# Design review: a minibinder for Gpx2

The target was the hydroperoxy fatty acid reductase Gpx2.

Target sequence: MPLPTSLTTLDGTPLAPEVIADKVVLFVNVASKCGLTPQYSGLVALDKAYGEKGLVIIGVPCNQFGAQEPGSPEEIKDFTKTKYDVDFTLLEKQDVNGPNRSPLYQFLVGDGEDISWNFGKFLIGRDGQVVARFDPQTKPDDTNLKAAIEKALG

Starting binder: QSEERYRRAYRRFLRAARSGEMDDFMNYYFSEDPEYTEENEFLMFFVLRLYQAYRRLMRRLAQ

Here is the predicted structure of the unmutated complex.
């Protein structure tokens, strides 16, 4: 199954397919009110370090873990920009587990284990296939995560 | 003393698993941290490993 092309941004508009075409993409399910929310700082640093080389970071707000993303699209956008200076793409809030799991997470997870908590990570190669998955414990500055990004970038 | 924090978290985990109050247990350890520290981060990661093991067990028992 290919990576879904009908993604919707946090603002409610379609994400242009060109944003992710032939890119290495890091999808991260995110939340604003979690003890792991400071990982946004590391994600911003990754975006700055690898963005011009072809990395695209996409945050996916999800309220399924501890109800830690209760905000409206405007509240989430304001929080992430104001507190962490996030400029990378955020998608619309969606389910990543369970019967209403989004088509994106149906693709990302496949037959694998469901998402364990906020800040789980999936790395997508330029061909649109999942090449690596990292648990929430893997911080954005992790050596293995950066090595996987660099390998995927080629 | 840091060892006692991990032992306490493990005891709370076992209680939550028996009582079905796992959501409250996770929320206690993964709430916003006004003083984000490396020590609290490691404790959160320990708790997350317990939770992941619990979920794998529950999935197997649901078969």
């Amino acid at each position: 199954m290919p990576l879904p092309t009908s993604l919707t941004t946090l603002d409610g508009t379609p994400l242009a397919p060109e944003v992710i075409a032939d890119k290495v993409v890091l999808f991260v399910n995110v939340a604003s009110k979690c003890g792991l929310t400071p990982q946004y700082s590391g994600l911003v640093a990754l975006d700055k370090a690898y963005g011009e080389k072809g990395l695209v970071i996409i945050g996916v707000p999800c309220n399924q873990f501890g109800a830690q993303e209760p905000g409206s699209p405007e509240e989430i956008k304001d929080f992430t920009k104001t507190k962490y200076d996030v400029d990378f793409t955020l998608l619309e809030k969606q389910d990543v587990n369970g019967p209403n799991r989004s088509p994106l997470y149906q693709f990302l997870v496949g037959d694998g284990e469901d998402i364990s908590w906020n800040f789980g990570k999936f790395l997508i190669g330029r061909d649109g296939q999942v090449v690596a998955r990292f648990d929430p414990q893997t911080k954005p500055d992790d050596t293995n995560l950066k090595a996987a990004i660099e390998k995927a970038l080629g | 003393q840091s060892e006692e924090r991990y032992r306490r978290a493990y005891r709370r985990f076992l209680r939550a698993a028996r009582s079905g109050e796992m959501d409250d247990f996770m929320n206690y350890y993964f709430s916003e941290d006004p003083e984000y520290t490396e020590e609290n981060e490691f404790l959160m990661f320990f708790v997350l490993r317990l939770y992941q093991a619990y979920r794998r067990l529950m999935r197997r028992l649901a078969q």

Every structure and every verdict on binding here came from prediction, and none was measured.

## Round 1: Y51H

Y51H replaced Tyr51, which packed from the binder's third helix against the target's Trp117. The variant was far inferior by the score and was not kept. No reliable pose emerged, so new contacts could not be read. The smaller, more polar histidine may have covered the tryptophan poorly.

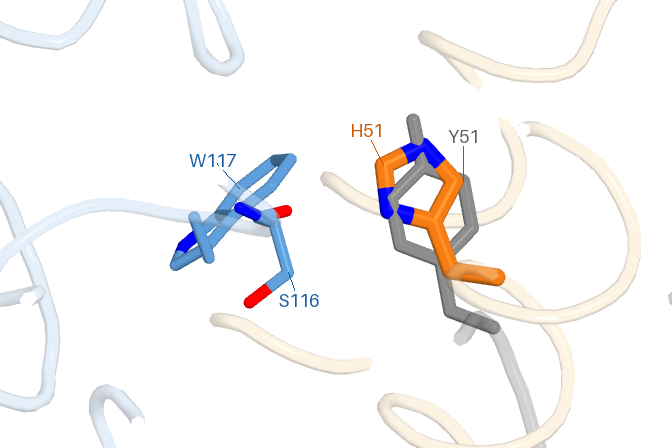
Y51H near the target's Ser116 and Trp117, with the old side chain gray, the new one orange and target residues blue. The close-ups each come from a single predicted structure, whose polar contacts are dashed; the description keeps to bonds found in a majority of the models.

## Round 2: M26W and F30L

The binder's Met26, in the second helix, packed on the target's Trp117. Phe30, in the following loop, lay against the target's Leu36 and Trp117, and its backbone hydrogen-bonded to Gly35 and Gln68. The calculation strongly disfavored M26W with F30L, and the parent sequence stood. The complex could not be placed with confidence. A bulky tryptophan might have crowded the site, but this round could not separate the substitutions.

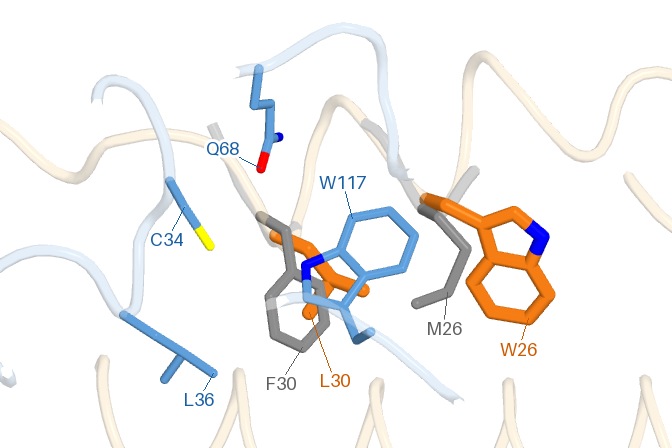
M26W and F30L near the target's Cys34, Leu36, Gln68 and Trp117.

## Round 3: R55G and R59N

Both substitutions removed arginines from the third helix. Arg55 formed a salt bridge with the target's Asp114 and a hydrogen bond to the Ile115 backbone, while Arg59 only grazed Glu113 and Asp114. The pair was inferior by the score and was dropped. Neither new residue held a contact, and the binder's Arg56 stopped packing on the target's Glu113. Losing positive charge beside this acidic loop probably hurt, and glycine may have loosened the helix.

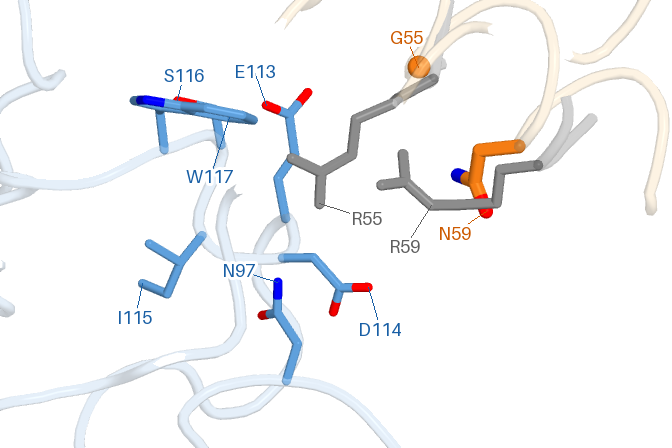
R55G and R59N by the target's Asn97 and the loop from Glu113 to Trp117.

## Round 4: R15E

R15E reversed a charge in the first helix, where Arg15 had no lasting contact with the target. The calculation rated it about level with the parent sequence, which was retained. Glu15 also stayed off the interface, probably explaining the indifference. The binder's Glu32 gained a salt bridge to the target's Lys33 without evident benefit.

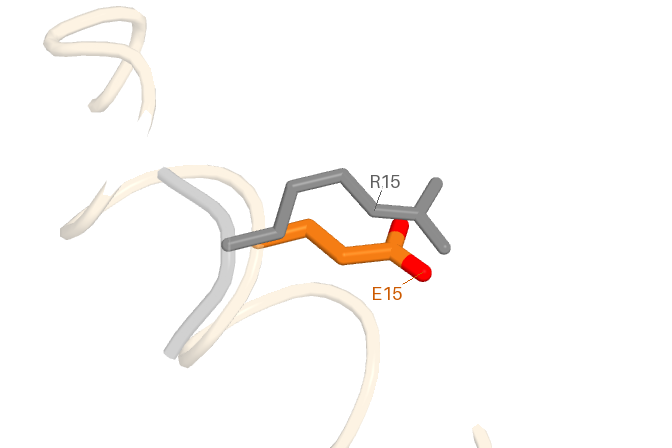
R15E, with no target residue near enough to show.

## Round 5: F45S and L48W

In the third helix, Phe45 rested on the target's Gln137, and Leu48 on Trp117, Pro136 and Gln137. F45S with L48W was heavily disfavored by the calculation and was discarded. No dependable pose was found. Serine may have removed needed packing surface, or tryptophan may have overfilled the space that leucine occupied.

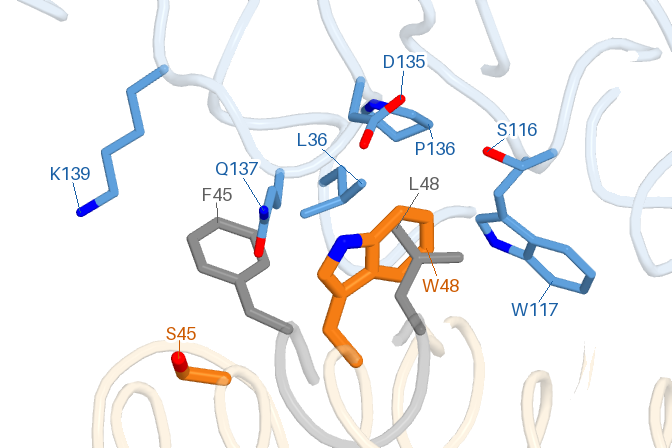
F45S and L48W among the target's Leu36, Trp117, Pro136, Gln137 and Lys139.

## Round 6: Y10F and R55M

Y10F altered a first-helix residue with no stable target contact, while R55M replaced the arginine that engaged the target's Asp114 and Ile115. By the score, the result was inferior, so the parent sequence remained. Phe10 made no contact, and Met55 merely packed on the target's Ser116. Methionine is long but cannot supply arginine's charge or side-chain hydrogen bond donors, making it the likelier cause.

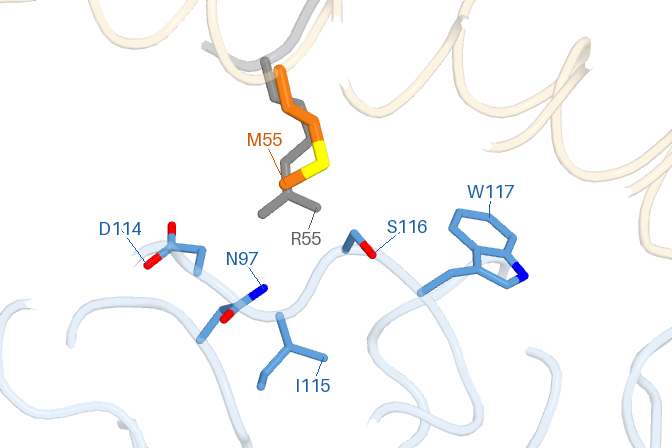
R55M near the target's Asp114, Ile115 and Ser116.

## Round 7: F30L and Y36I

Both substitutions lay in the loop before the third helix. Phe30 packed on the target's Leu36 and Trp117, and the binder's Tyr36 on the target's Pro38. The calculation favored this pair, and it became the parent sequence.

Leu30 preserved the packing and both backbone hydrogen bonds. Ile36 made no persistent contact, and the binder's Leu48 lost touch with the target's Pro136. These contacts did not explain the gain, and neither substitution could be credited alone. Leucine's acceptability here did point to M26W as the likely problem in round 2.

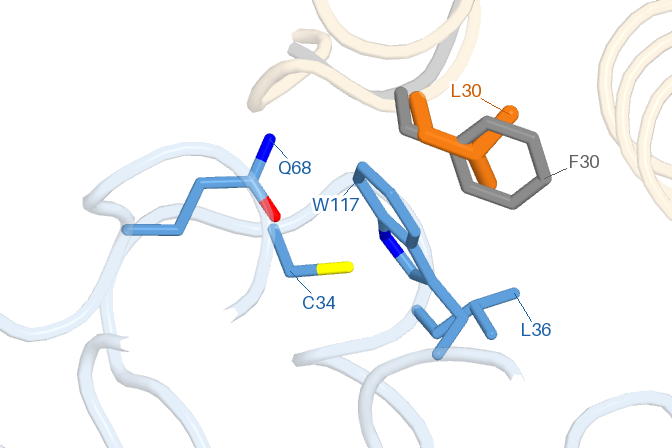
F30L near the target's Cys34, Leu36, Gln68 and Trp117.

## Round 8: L30F and R56A

L30F restored phenylalanine where leucine lay against the target's Leu36 and Trp117. R56A truncated a third-helix arginine that packed on and formed a salt bridge with the target's Glu113. The variant proved far inferior by the score and was set aside.

Phe30 kept leucine's contacts, but Ala56 made none. The binder's Leu48 regained the target's Pro136, while Phe45 lost its packing on Lys139 and Gln52 its hydrogen bond to Gln137. The missing salt bridge was a plausible cause, though the reversion may have contributed.

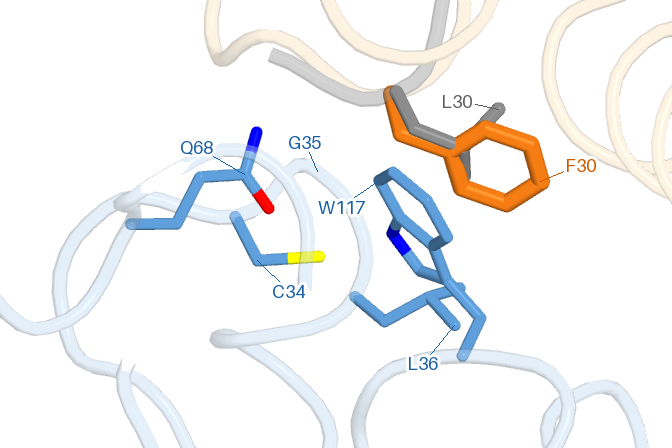
L30F near the target's Gly35, Leu36, Gln68 and Trp117.

## Round 9: L48I and R56Q

These substitutions replaced Leu48, packed on the target's Trp117 and Gln137, and Arg56, paired with Glu113. The calculation disfavored them by a wide margin, and neither was kept. Ile48 only brushed the target's Leu36, Ser116, Pro136 and Gln137, and Gln56 scarcely reached Glu113. Isoleucine branches closer to the backbone and probably fitted less well, while neutral glutamine could not form a salt bridge.

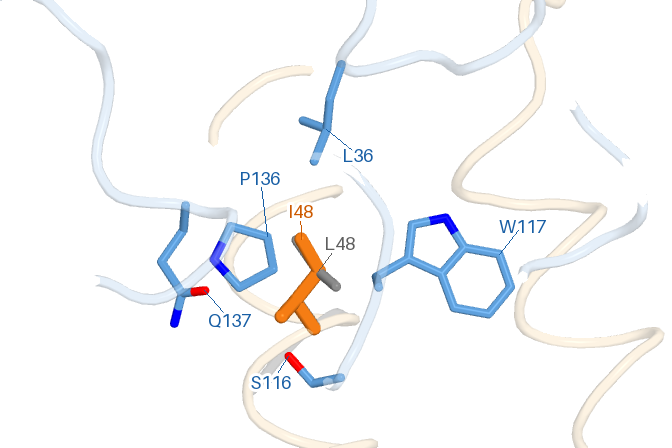
L48I among the target's Leu36, Ser116, Trp117, Pro136 and Gln137.

## Round 10: E41D and R55D

E41D shortened the third-helix glutamate that packed on and formed a salt bridge with the target's Lys139. R55D replaced an arginine that, in this parent sequence, hydrogen-bonded to the target's Ile115 backbone. The pair was greatly inferior by the score and went no further. Asp41 kept the salt bridge without the packing, and Asp55 held no contact. Repulsion from the target's Glu113 and Asp114 may have added to the loss.

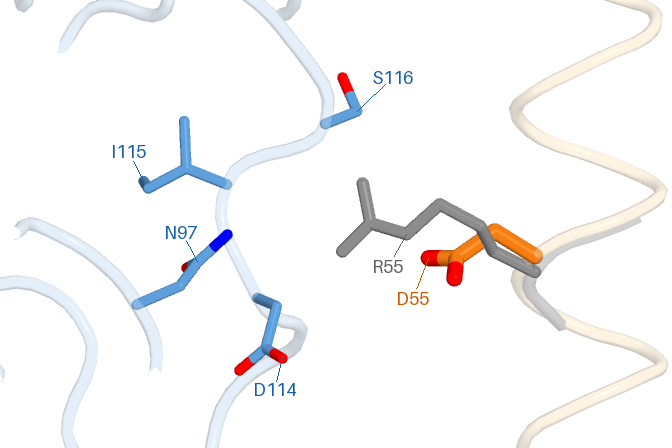
R55D near the target's Asn97, Asp114, Ile115 and Ser116.

## Round 11: E32L and Y51F

The binder's loop residue Glu32 packed on the target's Lys33, while Tyr51 now only skimmed Ser116 and Trp117. E32L with Y51F was strongly disfavored by the calculation, leaving the parent sequence unchanged.

Leu32 just grazed the target's Gly35, and Phe51 remained marginal. The binder's Ser31 traded its backbone hydrogen bond with Gly35 for a bond to Gln68, its Pro34 settled on Gly35 and Pro38, and its Glu41 stopped packing on Lys139. Removing the acid beside the target's Lys33 may have shifted the loop, though the lost tyrosine hydroxyl could also have mattered.

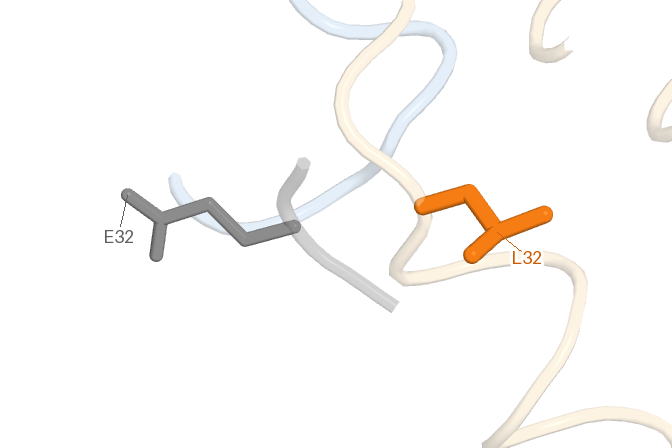
E32L with the old binder overlaid on the new pose and no target residue near enough to show.

## Round 12: R56I

R56I alone replaced the arginine paired with the target's Glu113. It was inferior by the score and was not adopted. Ile56 hardly touched the glutamate. This isolated substitution suggested that arginine's reach and charge mattered here.

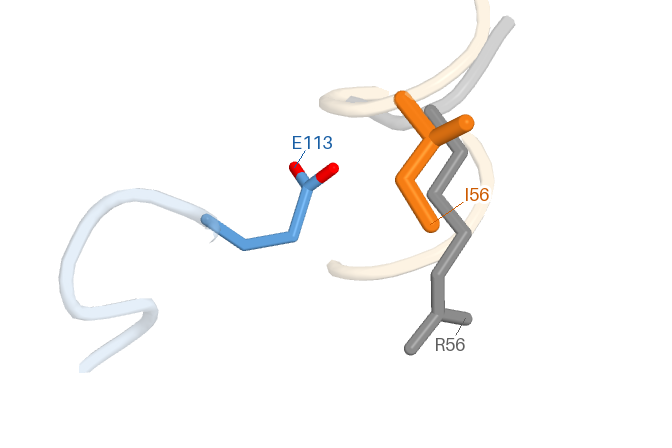
R56I beside the target's Glu113.

## Round 13: D23E and D24E

Two second-helix aspartates, neither in steady contact with the target, were each lengthened by one methylene group. The variant was superior by the score and became the parent sequence. Glu23 packed on the target's Gly66 and hydrogen-bonded to its backbone, while Glu24 made no contact. The added reach at position 23 was the likelier explanation, although glutamate's greater helix propensity could have helped at either position.

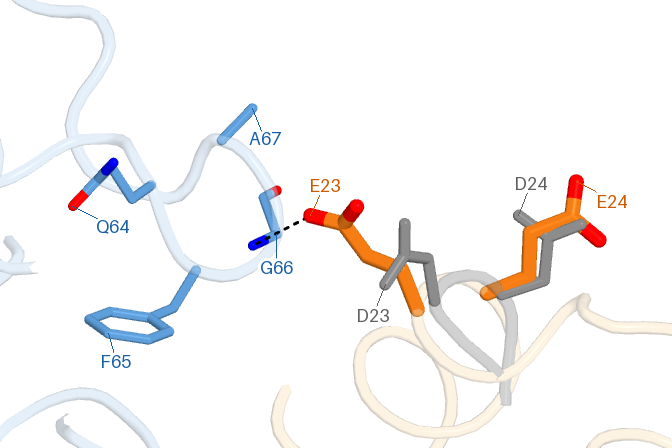
D23E and D24E by the target's Gln64, Phe65, Gly66 and Ala67.

## Round 14: Q52T

Q52T replaced a third-helix glutamine that packed on the target's Ser116 and hydrogen-bonded to both Ser116 and Gln137. The calculation sharply disfavored it, and glutamine stayed. Thr52 held no target contact. Although polar, threonine was probably too short to bridge the two target loops.

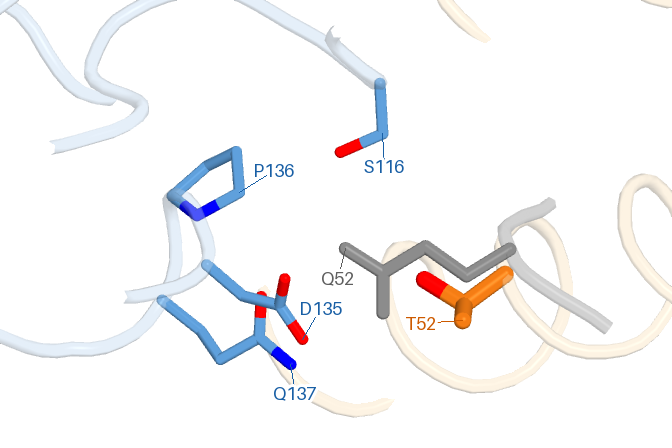
Q52T near the target's Ser116, Asp135, Pro136 and Gln137.

## Round 15: R56F

R56F put an aromatic ring in place of the arginine that engaged the target's Glu113. The score marked it as inferior, and it was dropped. Phe56 found no stable contact. As with alanine, glutamine and isoleucine, the missing positive charge was the likely fault, and bulk did not compensate.

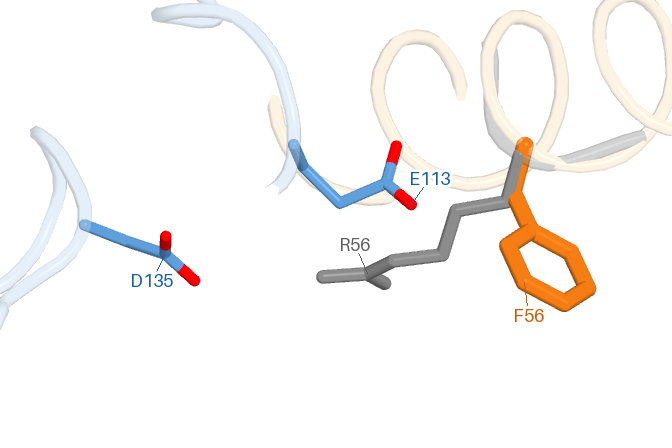
R56F near the target's Glu113 and Asp135.

## Round 16: E23K and E41L

These substitutions removed two binder acids: Glu23, bonded to the target's Gly66 backbone, and Glu41, paired with Lys139. The result was far inferior by the score, and both glutamates were retained. Lys23 made no lasting contact, Leu41 only brushed the target's Leu36 and Lys139, and the binder's Leu30 lost its packing on Leu36. Lysine cannot accept a hydrogen bond as glutamate does, and leucine cannot form a salt bridge, so both may have contributed.

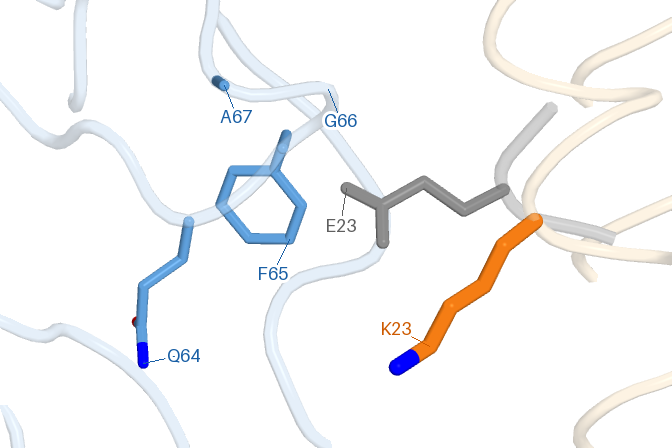
E23K by the target's Gln64, Phe65, Gly66 and Ala67.

## Round 17: S31P

S31P replaced a loop serine whose backbone hydrogen-bonded to that of the target's Gly35. The calculation favored it, and it was carried into the parent sequence. Pro31 kept that bond. Nearby, the binder's Leu30 gained packing on the target's Cys34, its Glu32 a salt bridge to Lys33, and its Asp33 another to Lys83. Proline restricts backbone rotation and may have held the loop in a shape suited to these contacts.

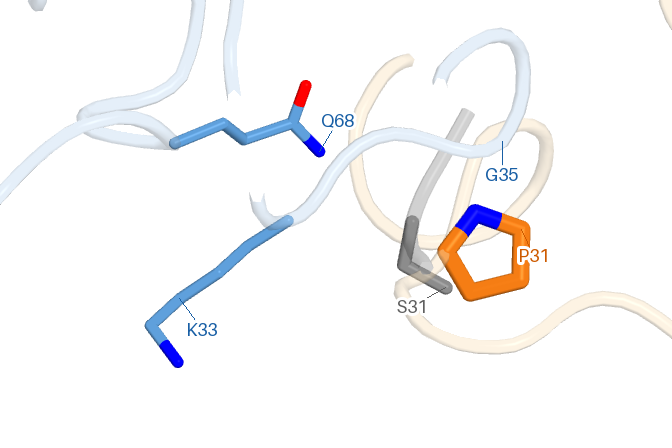
S31P near the target's Lys33, Gly35 and Gln68.

## Round 18: R15E

R15E was tried on the updated parent sequence, where Arg15 still had no steady target contact. The two were roughly equal by the score, and arginine stayed. Glu15 likewise remained unengaged, so charge at this position again appeared unimportant.

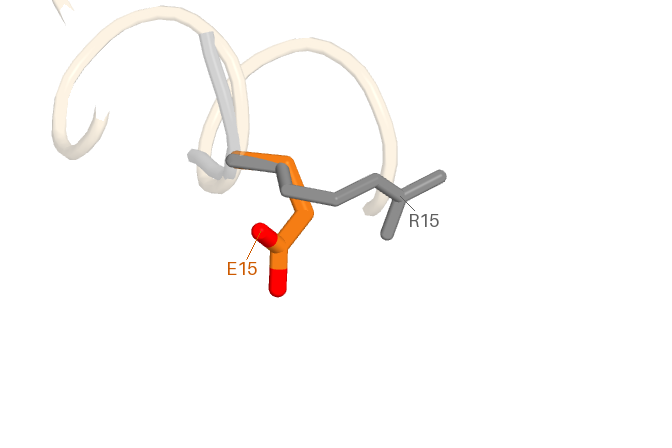
R15E, with no target residue within drawing range.

## The resulting design

The best design came from round 17 and carried D23E, D24E, F30L, S31P and Y36I. It was far superior to the starting binder by the score, and its interface was predicted with confidence.

Final binder: QSEERYRRAYRRFLRAARSGEMEEFMNYYLPEDPEITEENEFLMFFVLRLYQAYRRLMRRLAQ

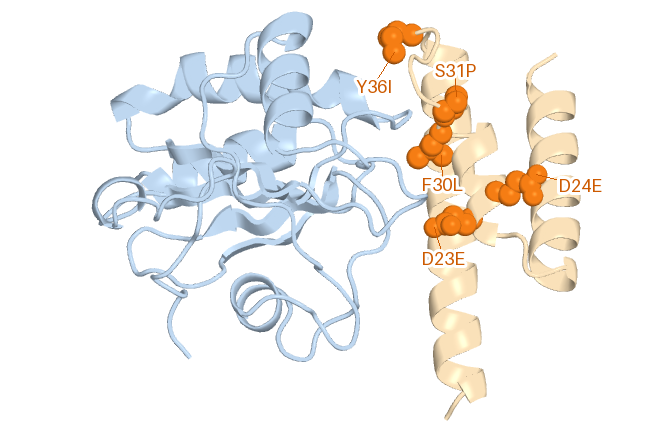
The whole final complex, with the target pale blue, the binder pale orange and side chains that differ from the start as orange spheres.

## What the predictions favored

The predictions favored nonpolar packing around the target's Trp117 and Leu36, supplied by the binder's Met26, Leu30, Leu48 and Tyr51, with Phe45 against Gln137 and Lys139. Shape appeared important: histidine at 51 was disfavored alone, as were pairs containing tryptophan at 26 or 48, isoleucine at 48 or serine at 45.

Around that center, they favored long polar side chains. Binder positions 55 and 56 called for arginines facing the target's Asp114 and Glu113, and position 52 for a glutamine bridging Ser116 and Gln137. Glutamate suited position 41, opposite the target's Lys139, and position 23, which joined the binder's Asn27 at the Gly66 backbone. Variants that shortened, neutralized or reversed the charge of the residues at 23, 41, 52, 55 or 56 were consistently disfavored, though often in paired substitutions.

In the binder's loop, the calculation favored proline at 31, with the backbone of positions 30 and 31 bonded to the target's Gly35 and acids at 32 and 33 facing the target's Lys33 and Lys83. The pattern to avoid was trading a matched charge or hydrogen bond for a hydrophobic side chain.